# Antibody variants against 14 kDa phosphohistidine phosphatase

The target was 14 kDa phosphohistidine phosphatase, an enzyme that removes phosphate from histidine side chains. Its binding site combined strands with neighbouring loops. All structures and binding effects described here were computed, not measured, and may be mistaken.

Target sequence: MSALESVAEVQIDPDGVFKYILLSVTAGKSEQHRVIVRGTKSAEYHNHIFEKVNPEIQALGLECKCLGGGKIEHNSKDKKIRIFGESTGYGKADHSVAAEKLKKAYSDYEVTWSDDKK

Starting antibody Fv: VH: EVQLVQSGAEVKKPGESLKISCKGSGYSIKGDFVGWVRQMPGKGLEWMGDIWILVSQKTYSEKFKVQVTISADKSISTAYLQWSSLKASDTAMYYCAREMDSSGPYGRGQYAYWGQGTLVTVSS VL: DIVMTQTPLSLSVTPGQPASISCRSSQSVVEDNGINLLHWYLQKPGQSPQLLIYKASNRASGVPDRFSGSGSGTDFTLKISRVEAEDVGVYYCSQSLFDLPTFGQGTKVEIK

Computed backbone of the complex, before any changes:
């Protein structure tokens, strides 16, 4: 199993409204890549997520780059995920890409997204 | 040495289409955000948009969103700026530029490397 | 769009004398981690722009220490402690908040 394949596509906290970033993870010479979703309640700002994830990816011999940020509203009781917002530092992620990955990971959920700030 | 190389100057007539290119000299820009900047004759710099070639993620300035198409061909690590129908007011110098640090935070929009520019002249 | 306003628009300087350029933004260019996303470029005659200062006060690689940037929020300043002939050109400030850059109108610096 390659290092790139070992990287989880989605890691988000349970219930709440929290910041997320979209990242591209690349395997050097091959230029193969994966786009991954990371979000956590503990992040005060979007770069905090990148600072946590980047060393983990580098330890696998991989590189990552932030594609933008936003917020996720995760409601496990209603089985709904809403993706919206943007990062002042990283700009707006392509929320449709994040939604596709979240829908795969949370297949029984209604996953929606918006280019709105809220 | 890292340099961005753009396609050559163009002389066109109103209504014609045009596609200009930007690529790295001796390296692949596939892993970077590449921005496009317009400079009209005697005027300042205007950001038009950018693209990350590897994943084709792009953003436009609202002013240019309907006037140009930003695209890429990742098989040859090349970014493009394209018009479907040129106007005389499109006469300008067009630069591509690359972010300062592709691995660091907030490098996007900090253009450390610039192409030589492509002069586009649109006249009857 | 965030409007960037430079003053002065034109500056004529005796060689060896200092120069100062002001840049003001229509809204704060501070991102949520407190970093000022304000940058300075020089475009020498007949050349492409070159990055001088990034994130308000950091000199880009190869930029002499006579160039310095300061300020925060909406008010920023570029200073050249001793202007040299090679410093002639047009200086632009730029912000990159939300990765939607805008440029100031430029300040032309000439030697007297």
């Amino acid at each position: 199993m390659s290092a790139l394949e070992s990287v989880a596509e989605v890691q988000i906290d349970p219930d709440g409204v929290f910041k997320y970033i979209l990242l591209s993870v690349t395997a050097g010479k091959s230029e193969q890549h994966r786009v991954i979703v990371r979000g956590t309640k503990s992040a005060e700002y979007h770069n905090h997520i990148f600072e946590k994830v980047n060393p983990e990816i580098q330890a696998l011999g991989l590189e990552c780059k932030c594609l933008g940020g936003g917020k996720i509203e995760h409601n496990s009781k209603d089985k709904k995920i809403r993706i919206f917002g943007e990062s002042t530092g990283y700009g707006k992620a392509d929320h449709s890409v994040a939604a596709e990955k979240l829908k795969k990971a949370y297949s029984d959920y209604e996953v929606t997204w918006s280019d709105d700030k809220k | 040495e890292v340099q961005l190389v753009q396609s050559g100057a163009e002389v066109k007539k109103p209504g014609e289409s045009l596609k200009i290119s930007c690529k790295g000299s001796g390296y692949s820009i596939k892993g970077d955000f590449v921005g496009w900047v317009r400079q009209m004759p005697g005027k300042g710099l205007e950001w038009m948009g950018d693209i990350w070639i590897l994943v084709s993620q792009k953003t436009y300035s609202e002013k240019f969103k309907v006037q140009v198409t930003i695209s890429a061909d990742k098989s040859i690590s090349t970014a493009y700026l394209q018009w479907s129908s040129l106007k005389a007011s499109d006469t300008a110098m067009y630069y591509c530029a690359r972010e300062m640090d592709s691995s660091g935070p907030y490098g996007r929009g900090q253009y450390a490397y610039w192409g030589q520019g492509t002069l586009v002249t649109v006249s009857s | 769009d965030i409007v960037m306003t430079q003053t002065p628009l034109s500056l004529s300087v005796t060689p060896g004398q200092p120069a100062s350029i002001s840049c003001r933004s229509s809204q704060s260019v501070v991102e949520d981690n407190g970093i000022n996303l304000l940058h300075w470029y020089l475009q020498k005659p007949g050349q492409s722009p070159q990055l001088l200062i990034y994130k308000a006060s950091n000199r880009a690689s190869g930029v002499p220490d006579r160039f310095s940037g300061s300020g925060s929020g909406t008010d920023f300043t570029l200073k050249i402690s001793r202007v040299e002939a090679e410093d002639v050109g047009v200086y632009y400030c730029s912000q990159s908040l939300f990765d939607l850059p805008t440029f100031g109108q430029g300040t032309k610096v000439e030697i007297k």

Residues are numbered sequentially along each chain, not by an antibody scheme. At the start, the heavy chain covered target strand residues S24, H33, K65 and L67 and extended CDR-H3 to loop residues N47, G89 and Y90. The light chain met the target loops at Y45 and E86 through G89. Each design was built on the best so far, called the current lead.

## 1. Light-chain D32Q and F98R

Light-chain D32Q replaced an aspartate that lay against target Y45 and made a backbone hydrogen bond to T88. Light-chain F98R replaced a phenylalanine that covered target E86, S87 and T88, bonding backbone to backbone with T88.

Predicted binding was weaker, and the starting antibody remained the current lead. The variant could not be placed reliably on the target, so its contacts offered no explanation.

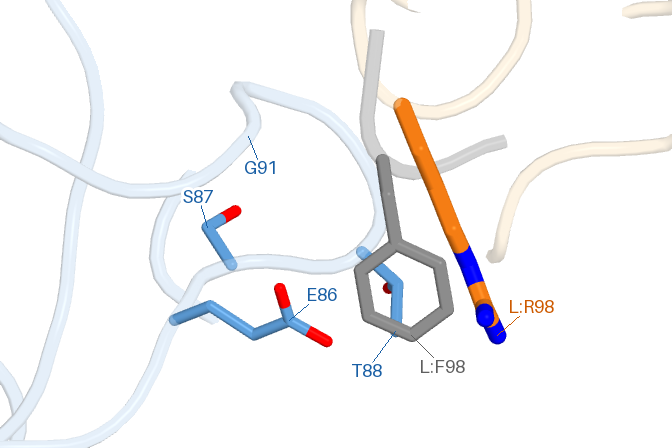
Light-chain F98R is shown with the old side chain gray, the new one orange, and target E86, S87, T88 and G91 blue. These views use one predicted model apiece and draw its polar contacts as dashes; some don't hold up in repeat predictions, and the text doesn't count them.

## 2. Heavy-chain F33Y and light-chain F98L

Heavy-chain F33Y added a hydroxyl to a ring resting on target K65 and L67. Light-chain F98L substituted leucine for the ring over target E86 through T88.

Computed binding went down, and both changes were dropped. No dependable structure emerged, leaving it open which phenylalanine mattered.

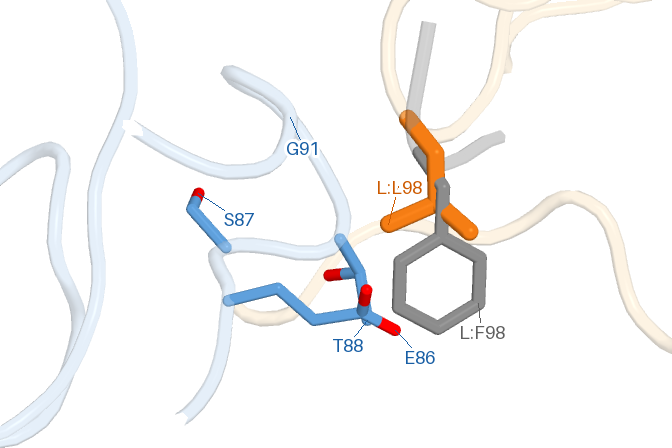
Light-chain F98L is shown beside target E86, S87, T88 and G91.

## 3. Heavy-chain S102D and light-chain D32Y

Heavy-chain S102D put an acid where a CDR-H3 serine had grazed target K65. Light-chain D32Y put a bulky ring where aspartate had met target Y45 and T88.

By the model, this design was less likely to bind, and it was set aside. Tyrosine may have crowded the target loops, but the binding geometry was uncertain and neither change was isolated.

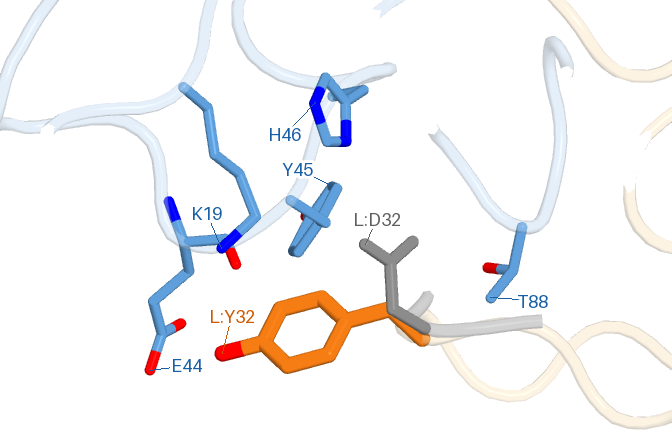
Light-chain D32Y, overlaid on the earlier design's pose, is shown with target K19, E44, Y45, H46 and T88.

## 4. Heavy-chain S102K and light-chain D99G

Heavy-chain S102K replaced the same serine near target K65 with lysine. Light-chain D99G removed a CDR-L3 aspartate that had brushed target G89, Y90 and G91.

Predicted binding was much stronger, and this design became the current lead. The contacts did not explain the gain: the lysine found no lasting partner, the glycine only skimmed target G89, and heavy-chain G31 lost its backbone hydrogen bond to target K65. Removing an unpaired acid may have lowered the cost of shedding water, but neither change could be credited alone.

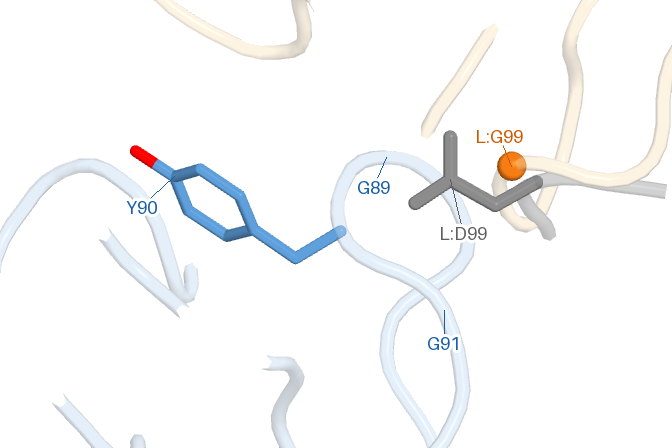
Light-chain D99G is shown next to target G89, Y90 and G91.

## 5. Heavy-chain S28D

Heavy-chain S28D replaced a CDR-H1 serine in marginal contact with target K29 and S30.

Computed binding stayed about level, and the change was not kept. The aspartate made no persistent contact, although light-chain D32 settled against target Y45 elsewhere. The new charge probably remained in solvent.

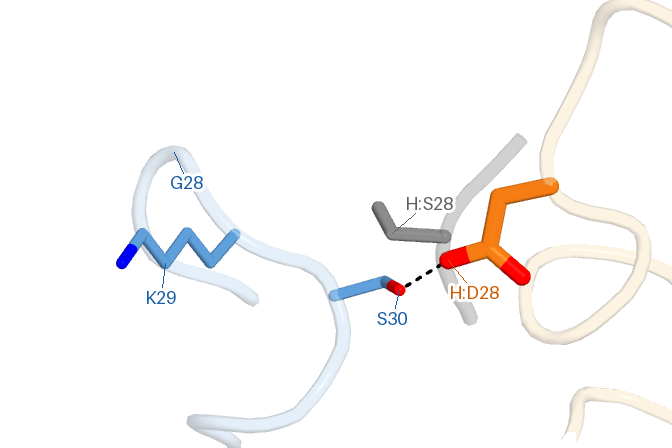
Heavy-chain S28D is shown near target G28, K29 and S30.

## 6. Heavy-chain G31K

Heavy-chain G31K added a long, basic side chain where glycine had lightly touched target K65.

The modelled interaction was about as strong as before, so glycine stayed. The lysine lay against target T26, hydrogen-bonded to the G28 backbone and formed a salt bridge with E63, while heavy-chain V55 gained contact with target L67. Such polar contacts may only have repaid the cost of ordering and dehydrating a flexible side chain.

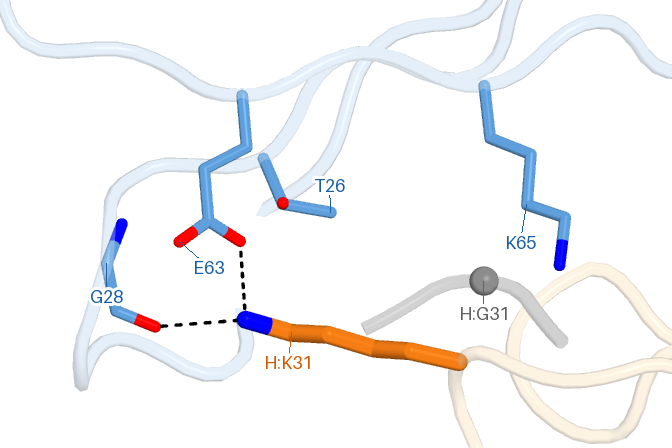
Heavy-chain G31K is shown with target T26, G28, E63 and K65.

## 7. Light-chain E31A

Light-chain E31A trimmed a CDR-L1 glutamate that had rested on target T88 and G89.

Computed binding went up, and the change joined the current lead. Alanine retained contact with target T88. Light-chain D32 gained packing against target Y45 and a hydrogen bond to the H46 backbone, and heavy-chain R108 bonded to the backbone of target Y90. The glutamate had lacked a salt-bridge partner on the target, so its removal plausibly let the loops fit more closely.

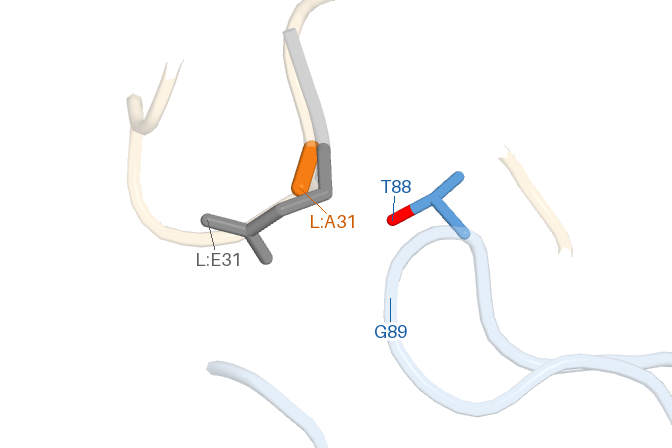
Light-chain E31A is shown beside target T88 and G89.

## 8. Heavy-chain W52F

Heavy-chain W52F reduced the size of a CDR-H2 aromatic residue lying across target S24, K65 and L67.

The modelled interaction got much stronger, making this design the current lead. Phenylalanine kept the same partners, and heavy-chain V55 gained packing against target L67. The smaller ring probably seated the loop better on the strands, though the contact difference was modest for so large an effect.

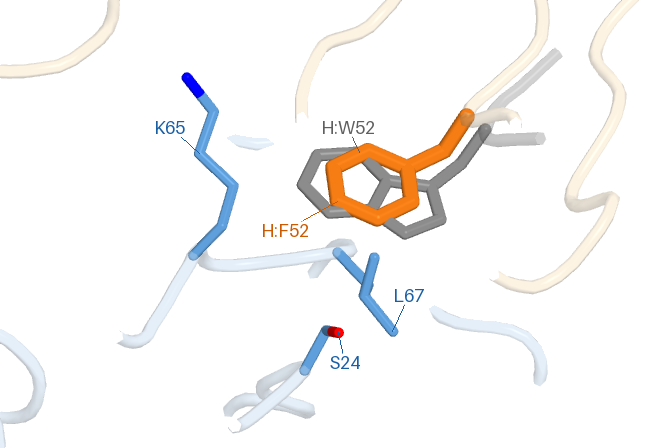
Heavy-chain W52F is shown with target S24, K65 and L67.

## 9. Heavy-chain E99I and Y106D

Heavy-chain E99I replaced a glutamate salt-bridged to target K65. Heavy-chain Y106D replaced a tyrosine that pressed against target N47, G89 and Y90 and hydrogen-bonded to the H46 and N47 backbone.

Predicted binding was far weaker, and both changes were discarded. Isoleucine made no stable contact, and aspartate reached only target G89 and Y90. Heavy-chain P105 shifted from target N47 to F50, C66 and Y90, while light-chain D32 lost its hydrogen bonds to target H46. The new packing apparently could not offset the lost polar interactions.

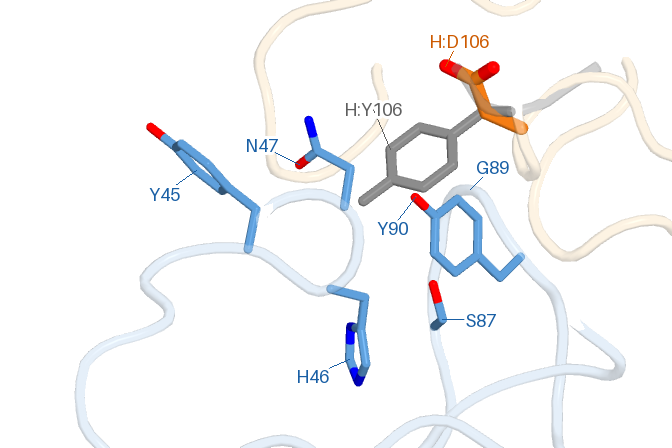
Heavy-chain Y106D is shown among target Y45, H46, N47, S87, G89 and Y90.

## 10. Heavy-chain Y106Q

Heavy-chain Y106Q changed only the tyrosine spanning the target loops around N47 and Y90.

Computed binding fell, and tyrosine was retained. Glutamine touched target G89 and Y90 but lost H46 and N47. Light-chain D32 traded a hydrogen bond to target H46 for one to T88, and heavy-chain V55 left target L67. Neither glutamine nor aspartate bridged the loops, suggesting that tyrosine's reach and rigidity mattered.

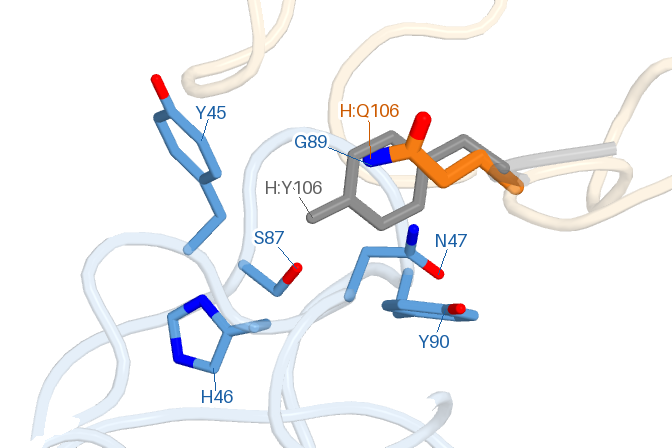
Heavy-chain Y106Q is shown among target Y45, H46, N47, S87, G89 and Y90.

## 11. Heavy-chain F52D and V55L

Heavy-chain F52D exchanged the ring over target S24, K65 and L67 for an acid. Heavy-chain V55L enlarged a valine touching target L67.

The model rated this design less likely to bind, so the current lead stood. Leucine reached target H33, V35 and L67, but aspartate merely grazed L67. Losing the ring's nonpolar cover likely outweighed anything leucine added.

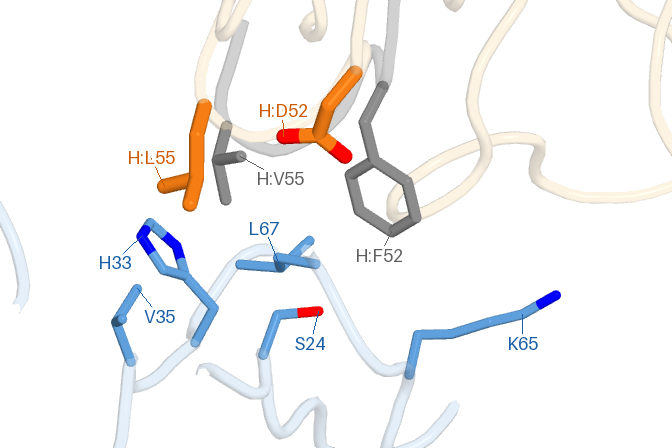
Heavy-chain F52D and V55L are shown with target S24, H33, V35, K65 and L67.

## 12. Heavy-chain Q57Y

Heavy-chain Q57Y replaced a CDR-H2 glutamine hydrogen-bonded to the backbone of target L67.

The change was expected to make little difference and was not carried forward. Tyrosine instead bonded to the backbone of target K92 and leaned on D94, while heavy-chain V55 lost contact with target L67. Gains and losses seemed to cancel.

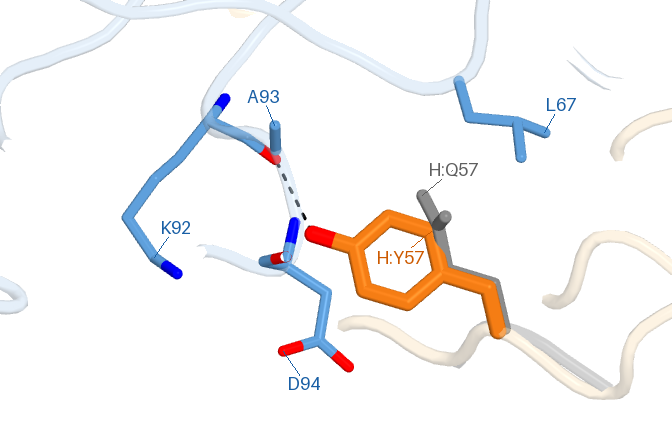
Heavy-chain Q57Y is shown near target L67, K92, A93 and D94.

## 13. Heavy-chain E99S and light-chain D32E

Heavy-chain E99S removed the glutamate paired with target K65. Light-chain D32E lengthened an aspartate that formed a salt bridge with target K19, lay against Y45 and hydrogen-bonded to H46 and T88.

The modelled interaction got weaker, and neither change was kept. Serine had no consistent partner. The new glutamate preserved the contacts with target Y45, H46 and T88 and added packing on H46, but no longer paired with K19. Either lost salt bridge could have caused the decline.

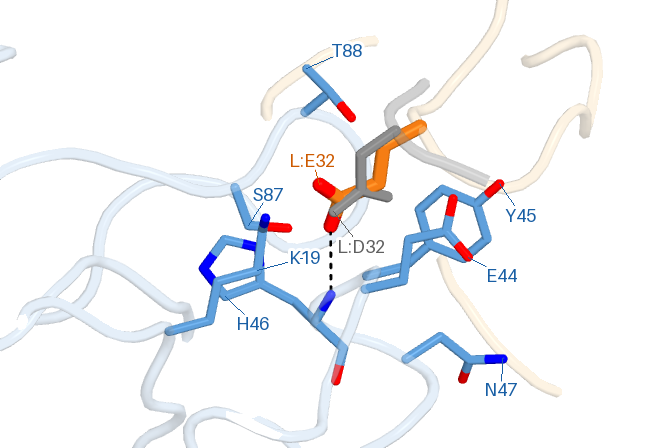
Light-chain D32E is shown with target K19, E44, Y45, H46, N47, S87 and T88.

## 14. Heavy-chain G31Y

Heavy-chain G31Y introduced an aromatic ring where glycine had skimmed target K65.

Predicted binding was essentially unchanged, and the current lead was kept. Tyrosine rested on target T26 and hydrogen-bonded to the S30 backbone. As with lysine, contacts at this edge of the site appeared to add little.

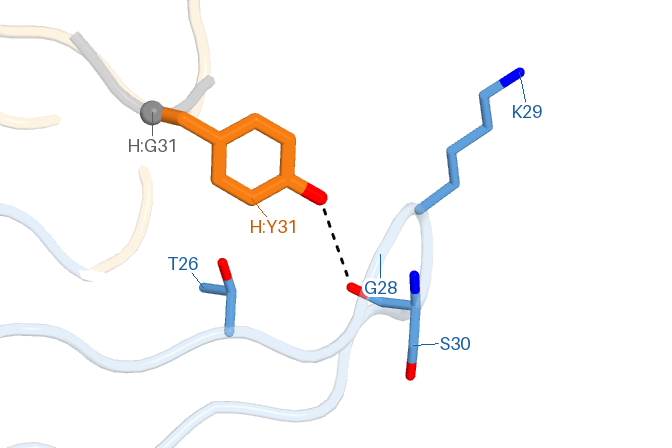
Heavy-chain G31Y is shown beside target T26, G28, K29 and S30.

## The final design and the target's preferences

Design 8 was the best overall, with predicted binding far stronger than at the start. It carried heavy-chain W52F and S102K and light-chain E31A and D99G.

Final sequence: VH: EVQLVQSGAEVKKPGESLKISCKGSGYSIKGDFVGWVRQMPGKGLEWMGDIFILVSQKTYSEKFKVQVTISADKSISTAYLQWSSLKASDTAMYYCAREMDKSGPYGRGQYAYWGQGTLVTVSS VL: DIVMTQTPLSLSVTPGQPASISCRSSQSVVADNGINLLHWYLQKPGQSPQLLIYKASNRASGVPDRFSGSGSGTDFTLKISRVEAEDVGVYYCSQSLFGLPTFGQGTKVEIK

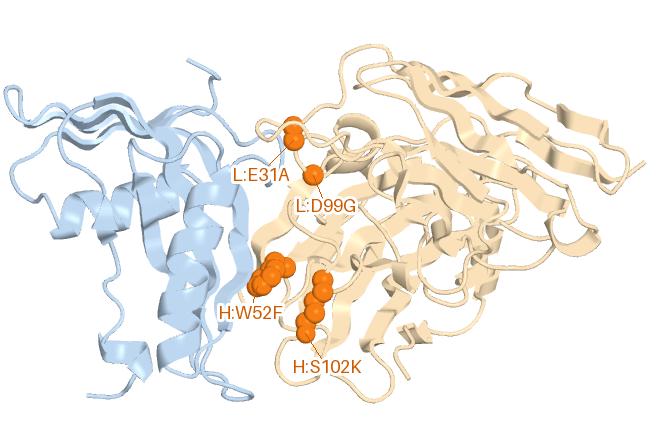
The final complex is shown with the target pale blue, the antibody pale orange, and side chains that differ from the start as orange spheres.

On the strands, the predictions favored nonpolar cover over target L67 and H33, supplied by heavy-chain F33, F52, L54 and V55, with phenylalanine preferred to tryptophan at position 52. The best model also paired its interface charges: heavy-chain D32 and E99 with target K65, heavy-chain K30 with target E31, and light-chain D32 with target K19.

On the loops, the predictions favored tyrosine at heavy-chain 106, bridging target H46 and N47 to G89 and Y90. They also favored keeping the short acid at light-chain 32 and the aromatic ring at light-chain 98, though these positions, like heavy-chain 99, were varied only in combination. Beside target T88 through G91, small neutral residues suited light-chain 31 and possibly light-chain 99.

The predictions argued against unpaired acids beside that loop, against replacing the central rings with polar side chains, and against breaking the salt bridges to target K19 and K65. Larger side chains at heavy-chain 28, 31 and 57 brought no expected gain, even when they made new contacts.